Client: My target is 3-phenylpropionate/cinnamic acid dioxygenase subunit beta: MNQVVDVLKPQPVWRSIGLELYHDISQFLYAEAQLLDDWKFRDWLDILSEDMLYTLKTTTNAQTRDRRKSIAPPSTWIYHDDKFVLERRIAKLETGMSWSEEPPSRTRHLITNIRVEPTEQADEYLVYSNYLLYRSQKEKDILIYVGKRVDLIRKNEESSLGWSIAKRDITLDQATLTSHNITVFF

My starting design is a 68-residue minibinder: GLEDIKVLFFSKKRKVVEIQFKKDGEEYEVFVQYDDNGNYSIFPANKIVELTDEEKEELIELAKKVLQ

Here is the predicted structure of the unmutated complex.
């Protein structure tokens, strides 16, 4: 009898996502992050949908906006890429790797706080995650990026991981990037 | 000002131009992209660079010429 009474209470959105789906999407995000950390950039590119939109902006501090009373510093897009531009960024990175002037940065993506929500499309989900991105350059320089992602993830039987990313909205919690080189992927 | 301006790549179909230049002795690369709203935007390709409005206009005009 108790189950029937609960139809009058709204359920949290996350309860509509089954355990197997949540597990599959979580494993996908972990495997995708490993592609980046292993410098498998072409394999990573291949799991992006052809309509990929990849955006990164820094968050201006609300305190800075208020104190200046003038114009808040704008949110500046650091990335606003489709799949073609992402390929161009990878090609530039590969050129540096081939000539061995300096090794690429070592990275480690820690992906956590994964939440999955349905969309109006049966094969697409909104997937929220937090990231901590460790980056080591030349053994001495350690950089840590922290923020969140909102992904649109699409089922794709032809993808090597069974899913594709159609949109990745990245928020960086730092007010500015502390590195001159922006050749990392979130 | 910008020195040694070079176009490294362009695609008229994708409406994007990659431009290399020097500013203050440092070498930079940017993407200049034209969107469906008729606006040009500039994004860093290797390093973040601050550009004056005049420098942005110079890069956008070059991209317009290349994408004609």
């Amino acid at each position: 009898m108790n189950q029937v009474v609960d139809v009058l209470k709204p359920q949290p959105v996350w309860r509509s996502i089954g355990l197997e789906l949540y597990h599959d999407i979580s494993q996908f995000l972990y495997a995708e992050a490993q592609l980046l950390d292993d410098w498998k950039f072409r394999d990573w590119l291949d799991i992006l949908s052809e309509d990929m939109l990849y955006t990164l902006k820094t968050t201006t501090n609300a305190q800075t906006r208020d104190r200046r009373k003038s114009i808040a510093p704008p949110s500046t897009w650091i990335y606003h890429d489709d799949k073609f531009v992402l390929e161009r960024r990878i090609a530039k990175l590969e050129t540096g790797m081939s000539w061995s002037e300096e090794p690429p940065s070592r990275t480690r993506h820690l992906i956590t706080n994964i939440r999955v929500e349905p969309t109006e499309q049966a094969d697409e989900y909104l997937v929220y995650s937090n990231y901590l991105l460790y980056r080591s350059q030349k053994e001495k320089d350690i950089l840590i990026y922290v923020g969140k992602r909102v992904d649109l993830i699409r089922k794709n039987e032809e993808s090597s991981l069974g899913w594709s990313i159609a949109k990745r909205d990245i928020t960086l919690d730092q007010a500015t990037l502390t590195s001159h080189n922006i050749t990392v992927f979130f | 000002g910008l020195e040694d301006i070079k176009v490294l790549f362009f695609s008229k179909k994708r409406k994007v131009v990659e431009i290399q230049f020097k500013k203050d002795g440092e070498e930079y690369e940017v993407f200049v992209q034209y969107d469906d709203n008729g606006n040009y935007s500039i994004f860093p390709a290797n390093k973040i660079v601050e550009l004056t409005d005049e420098e942005k206009e110079e890069l956008i005009e070059l991209a317009k010429k290349v994408l004609q």

What does the site look like?

Consultant: The binder's sheet lies against a target helix bearing Phe84, Val85, Arg88, Arg89 and Lys92. Binder Phe9 and Phe31 pack there, while Glu18 and Glu29 form salt bridges. Binder residues Phe43 to Ile48 reach target Trp77, Ile78, His80 and the loop around Ile182. Every structure and outcome here is computed, and none has been checked by experiment.

Client: The first design combines F31M, Q33L and P44Y. Phe31 rests on target Val85, Arg88 and Arg89, and Gln33 grazes His80, Asp81 and Val85. Pro44 contacts target Ile78 and Ile182, and its backbone hydrogen-bonds to Arg89.

Consultant: Predicted affinity is lower, so the start remains the baseline. No reliable binding pose emerges. Tyrosine may fit poorly in proline's place, but any of the three changes could be responsible.

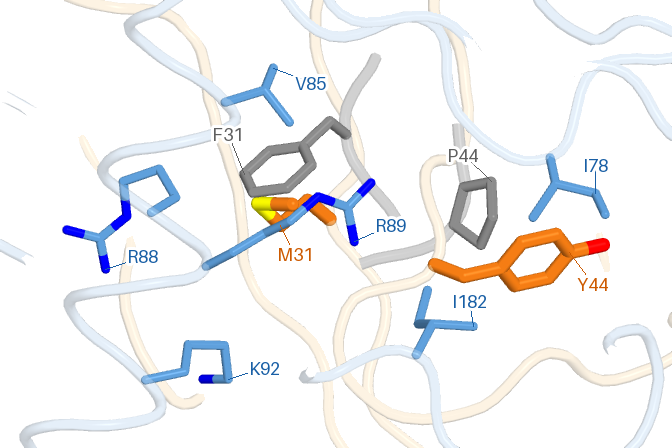
P44Y and F31M near target Ile78, Val85, Arg89 and Ile182, with old side chains gray, new ones orange and target residues blue. Here and below, any dashes link polar atoms that lie close in one sampled model; the text counts only contacts that most of the models share.

Client: What about K22E with F43Y? Lys22 has no stable target contact, and Phe43 lies against target Trp77 and His80.

Consultant: The pair is expected to help and becomes the baseline. Tyr43 keeps both partners, and Glu22 stays off the interface. An aromatic ring seems to suit those aromatic neighbours, though the contacts don't explain the gain.

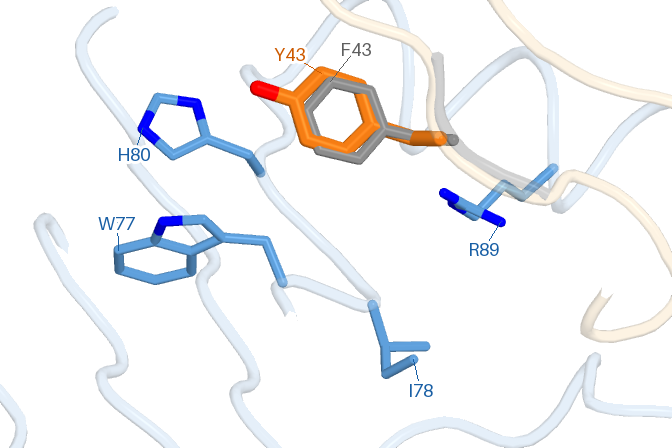
F43Y beside target Trp77 and His80.

Client: And R14H alone? Arg14, in a loop, touches target Phe84 and forms a salt bridge with Asp82.

Consultant: Predicted affinity is higher, and His14 is carried forward. It retains the Phe84 contact without the salt bridge. Perhaps a compact ring settles against Phe84 more readily than a long, flexible chain.

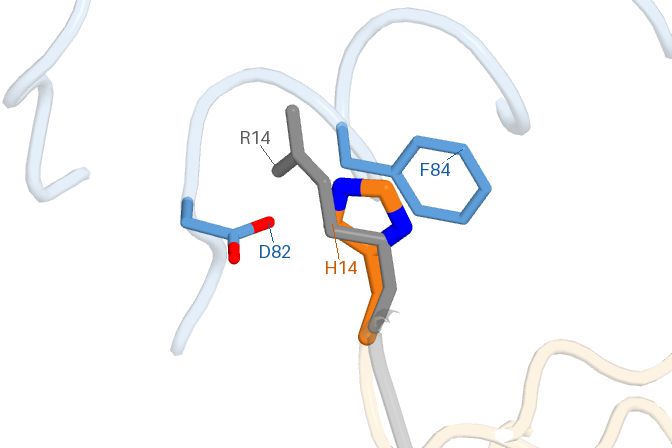
R14H near target Asp82 and Phe84.

Client: Suppose H14R is paired with Q33K. His14 sits on target Phe84, while Gln33 skims His80, Asp81 and Val85.

Consultant: That is expected to hurt badly, so neither is kept. Arg14 touches Phe84 without recovering its salt bridge. Lys33 meets Val85 and hydrogen-bonds to the His80 backbone. Undoing the previous gain probably costs something, and lysine may add a penalty for partly burying a charge.

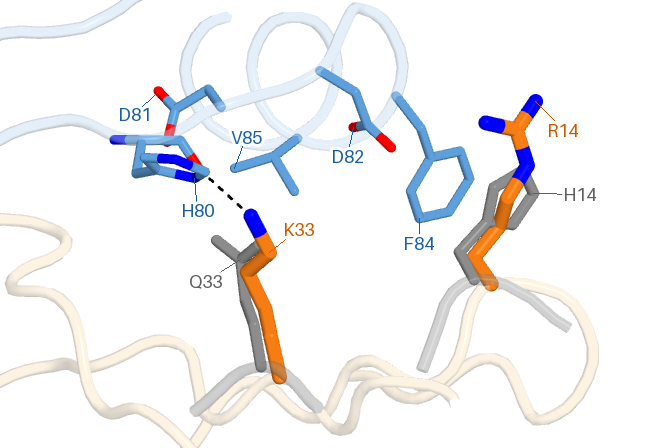
Q33K and H14R with target His80, Asp82, Phe84 and Val85.

Client: How do S11N, E27I and Q33H fare? Ser11 contacts target Phe84, Glu27 has no regular partner, and Gln33 makes the same glancing contacts.

Consultant: Predicted affinity is about unchanged, and the baseline stands. Asn11 stays on Phe84, while His33 only brushes target His80 and Asp82. Binder Tyr43 and Ile48 gain hydrogen bonds to the target backbone, with no evident net benefit.

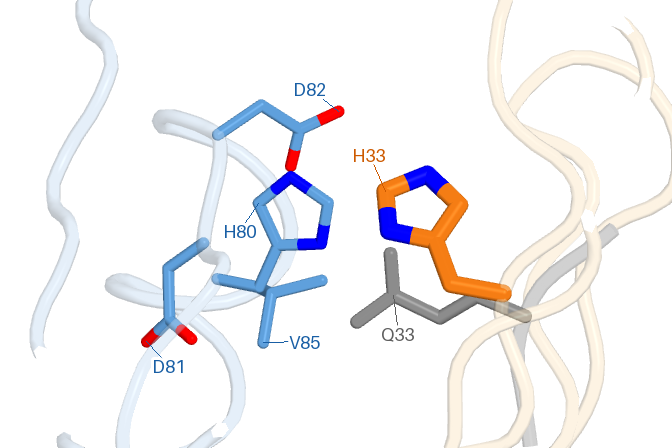
Q33H among target His80, Asp81, Asp82 and Val85.

Client: Next come F9D, Q33H and D36E. Phe9 lies across target Phe84 and Arg88, Gln33 is at the fringe near His80, and Asp36 is off the interface.

Consultant: Predicted affinity is far lower, so the design is dropped. Asp9 forms a salt bridge with Arg88 but leaves Phe84, and neither His33 nor Glu36 holds a contact. The likely lesson is that a charge pair cannot replace the aromatic packing, although F9D isn't isolated.

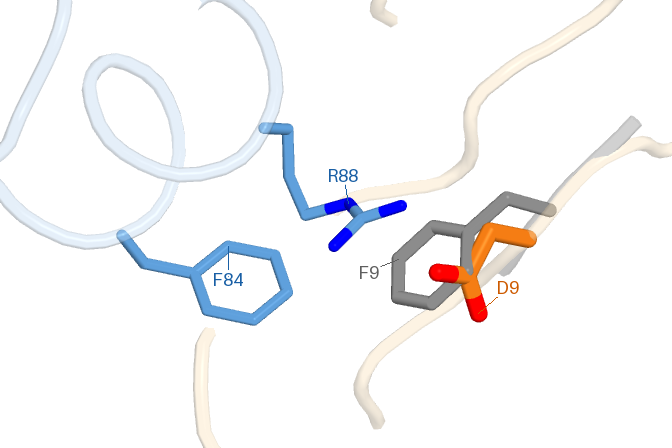
F9D facing target Phe84 and Arg88.

Client: What of F9L, F31Y and I48L? Phe9 and Phe31 cover the target helix, and Ile48 nestles against target Ile78, Leu177 and Ile182.

Consultant: Together they are expected to hurt, and none is kept. Leu9 retains its partners, but Tyr31 loses target Arg88 and Arg89, and Leu48 loses Leu177. Binder Glu18 also loses its bridge to Arg88. New hydrogen bonds from binder Gln33 and Tyr43 apparently fail to compensate.

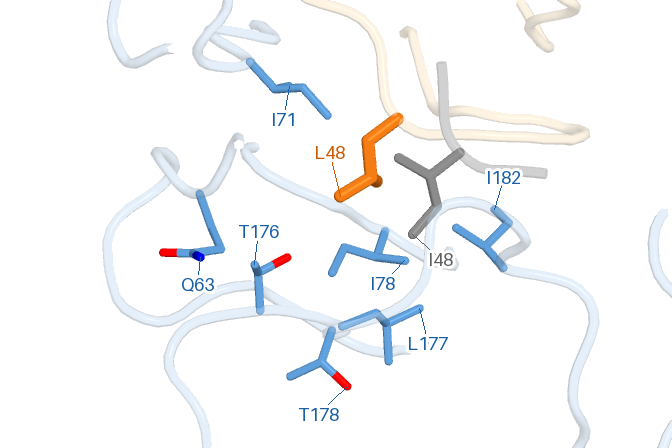
I48L near target Ile78, Leu177 and Ile182.

Client: Consider E29N, Q33N and I48H. Glu29 pairs with target Lys92, Gln33 lightly touches the His80 region, and Ile48 has those three hydrophobic partners.

Consultant: The baseline stays, because predicted affinity is much lower. Asn29 touches Lys92 without a salt bridge, Asn33 grazes His80, and His48 scarcely reaches target Thr176's neighbourhood, brushing only Thr178. Losing a charge pair and a hydrophobic anchor together plausibly explains the large drop.

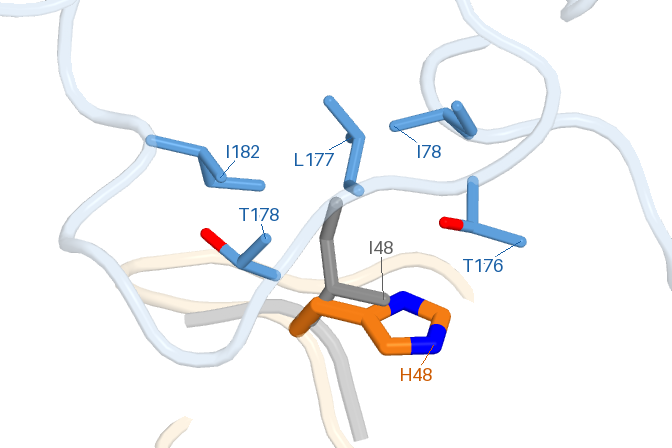
I48H with target Ile78, Leu177, Thr178 and Ile182.

Client: What if F9D comes with F10Y and V66A? Of the old residues, only Phe9 steadily contacts the target, at Phe84 and Arg88.

Consultant: This is expected to hurt and is set aside. Asp9 again trades its packing for a bridge to Arg88, while Tyr10 and Ala66 make no lasting contact. That points to the missing ring, though the other changes could affect the binder's fold.

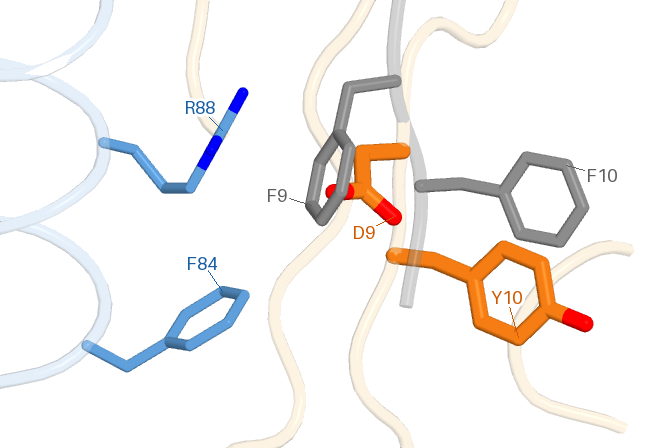
F9D and F10Y with target Phe84 and Arg88.

Client: And S11N, E27I and D36E? Ser11 touches target Phe84, and the other two have no consistent partners.

Consultant: Predicted affinity is higher, so all three enter the baseline. Their own contacts are unchanged, but binder Tyr28 and the Ile48 backbone now hydrogen-bond to target Ser179, and binder Lys47 meets target Asn181. The benefit may be indirect, through a better fit along that loop.

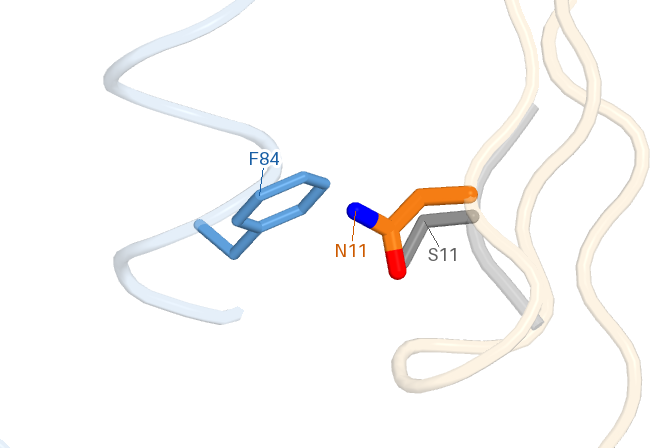
S11N beside target Phe84.

Client: From there, what do I19V, Q33H and S41G do? Ile19 and Ser41 lack steady contacts, and Gln33 still skims target His80, Asp81 and Val85.

Consultant: They are expected to help and are carried forward. His33 now rests on Val85, as does binder Val16, and binder Ala45 meets target Lys92. Val19 and Gly41 stay off the target. Closer packing on the helix may outweigh binder Lys47's lost contacts with target His180 and Asn181. Earlier designs containing Q33H show no gain, so context seems to matter.

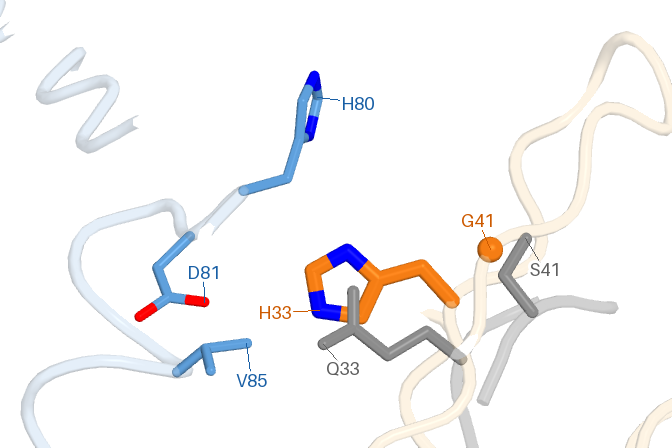
Q33H and S41G near target His80, Asp81 and Val85.

Client: Now take F9E, H14R and H33K. Phe9 contacts target Phe84 and Arg88, His14 contacts Phe84, and His33 contacts Val85.

Consultant: Predicted affinity is lower, leaving the baseline in place. Arg14 gains salt bridges to target Glu50 and Asp82, and Lys33 hydrogen-bonds to the target's His80 backbone. However, Glu9 leaves Phe84 and Lys33 leaves Val85. The added polar contacts seem worth less than the lost packing.

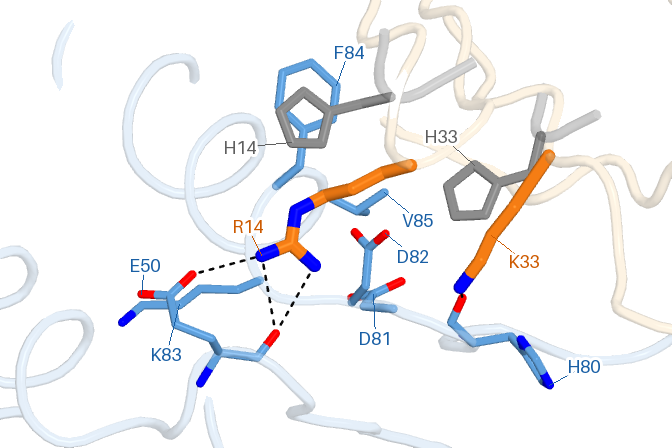
H14R and H33K with target Glu50, His80, Asp82, Phe84 and Val85.

Client: How about H14K and H33F, replacing the histidines on target Phe84 and Val85?

Consultant: That pair is expected to hurt greatly and is discarded. Lys14 and Phe33 keep the same partners, so the contacts offer no explanation, and the blame can't be divided.

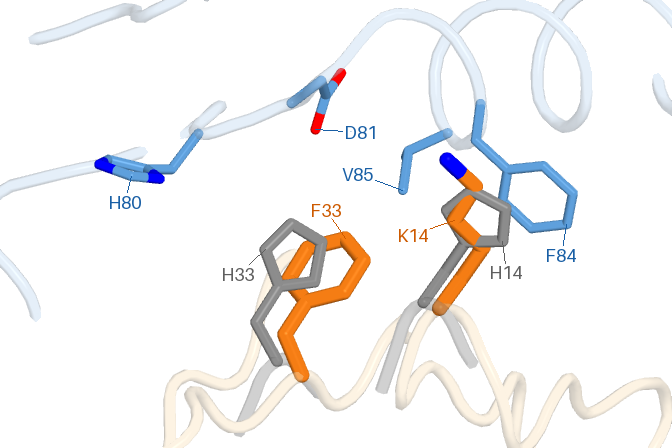
H33F and H14K near target Phe84 and Val85.

Client: What happens with Y40W and I48L? Tyr40 is off the interface. Ile48 contacts target Ile78, Thr176 and Ile182, with backbone hydrogen bonds to Ser179 and His180.

Consultant: Predicted affinity is lower, and neither is adopted. Leu48 swaps Thr176 for target Leu177, and binder Tyr28, Lys47 and Leu48 all lose Ser179. Binder His33 also leaves target Val85. Leucine's different branching may shift the loop, though Trp40, still without a partner, could act indirectly.

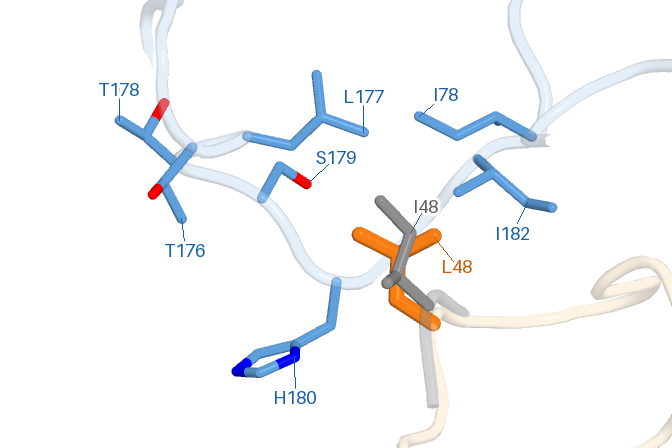
I48L among target Ile78, Thr176, Leu177, Ser179 and Ile182.

Client: And E29D, I48L and E50H? Glu29 bridges to target Lys92, Ile48 sits as before, and binder Glu50 grazes target Gln63 and Thr178.

Consultant: These are expected to hurt, so the baseline holds. Asp29 keeps the bridge, and His50 has no stable contact. Leu48 touches target Leu177 and Ile182 but loses Ile78, Thr176 and both backbone bonds. Contacts with Ser179 vanish again, suggesting that isoleucine positions this loop better.

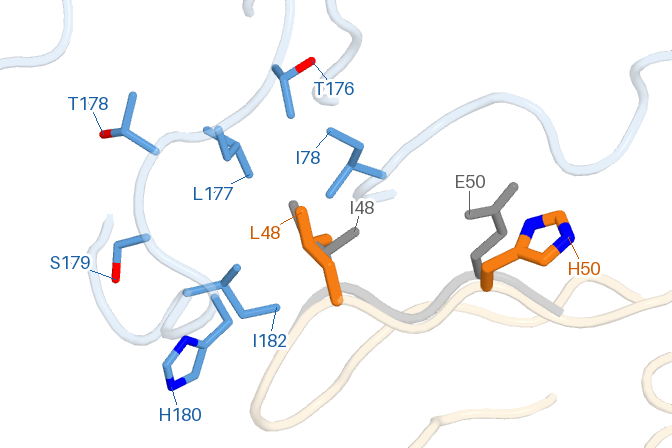
I48L and E50H near target Ile78, Thr178, Ser179 and Ile182.

Client: Which design comes out best overall?

Consultant: The current baseline, carrying S11N, R14H, I19V, K22E, E27I, Q33H, D36E, S41G and F43Y. Its predicted affinity is far higher than the start's, and its interface is modelled with confidence.

Its sequence is: GLEDIKVLFFNKKHKVVEVQFEKDGEIYEVFVHYDENGNYGIYPANKIVELTDEEKEELIELAKKVLQ

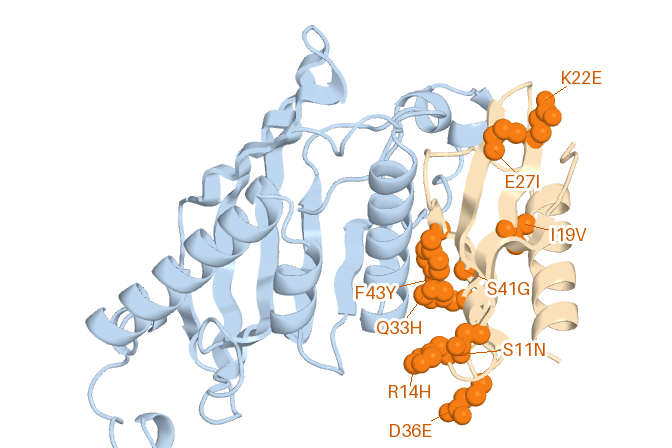
The final complex, with the target pale blue, the binder pale orange and side chains that differ from the start as orange spheres.

Client: So what does this target want from a binder?

Consultant: The predictions favor packing over target Phe84 and Val85, supplied by binder Phe9, Phe31 and Val16. They prefer histidine to arginine at binder position 14, the only change made alone, and accommodate His33 in the final context. Beside that patch, they favor acidic side chains at binder positions 18 and 29 facing target Arg88 and Lys92.

Across the rest of the site, they favor an aromatic at binder position 43 against target Trp77 and His80, with Pro44 and Ile48 against target Ile78 and Ile182. Hydrogen bonds from binder Tyr28 and the backbones of Asn46 and Ile48 hold the target's loop.

They argue against acids at binder position 9, long basic chains at 14 or 33, and replacing Phe31, Pro44 or Ile48, though most of that evidence comes from combined changes. Above all, the predictions favor keeping hydrophobic packing over trading it for another salt bridge.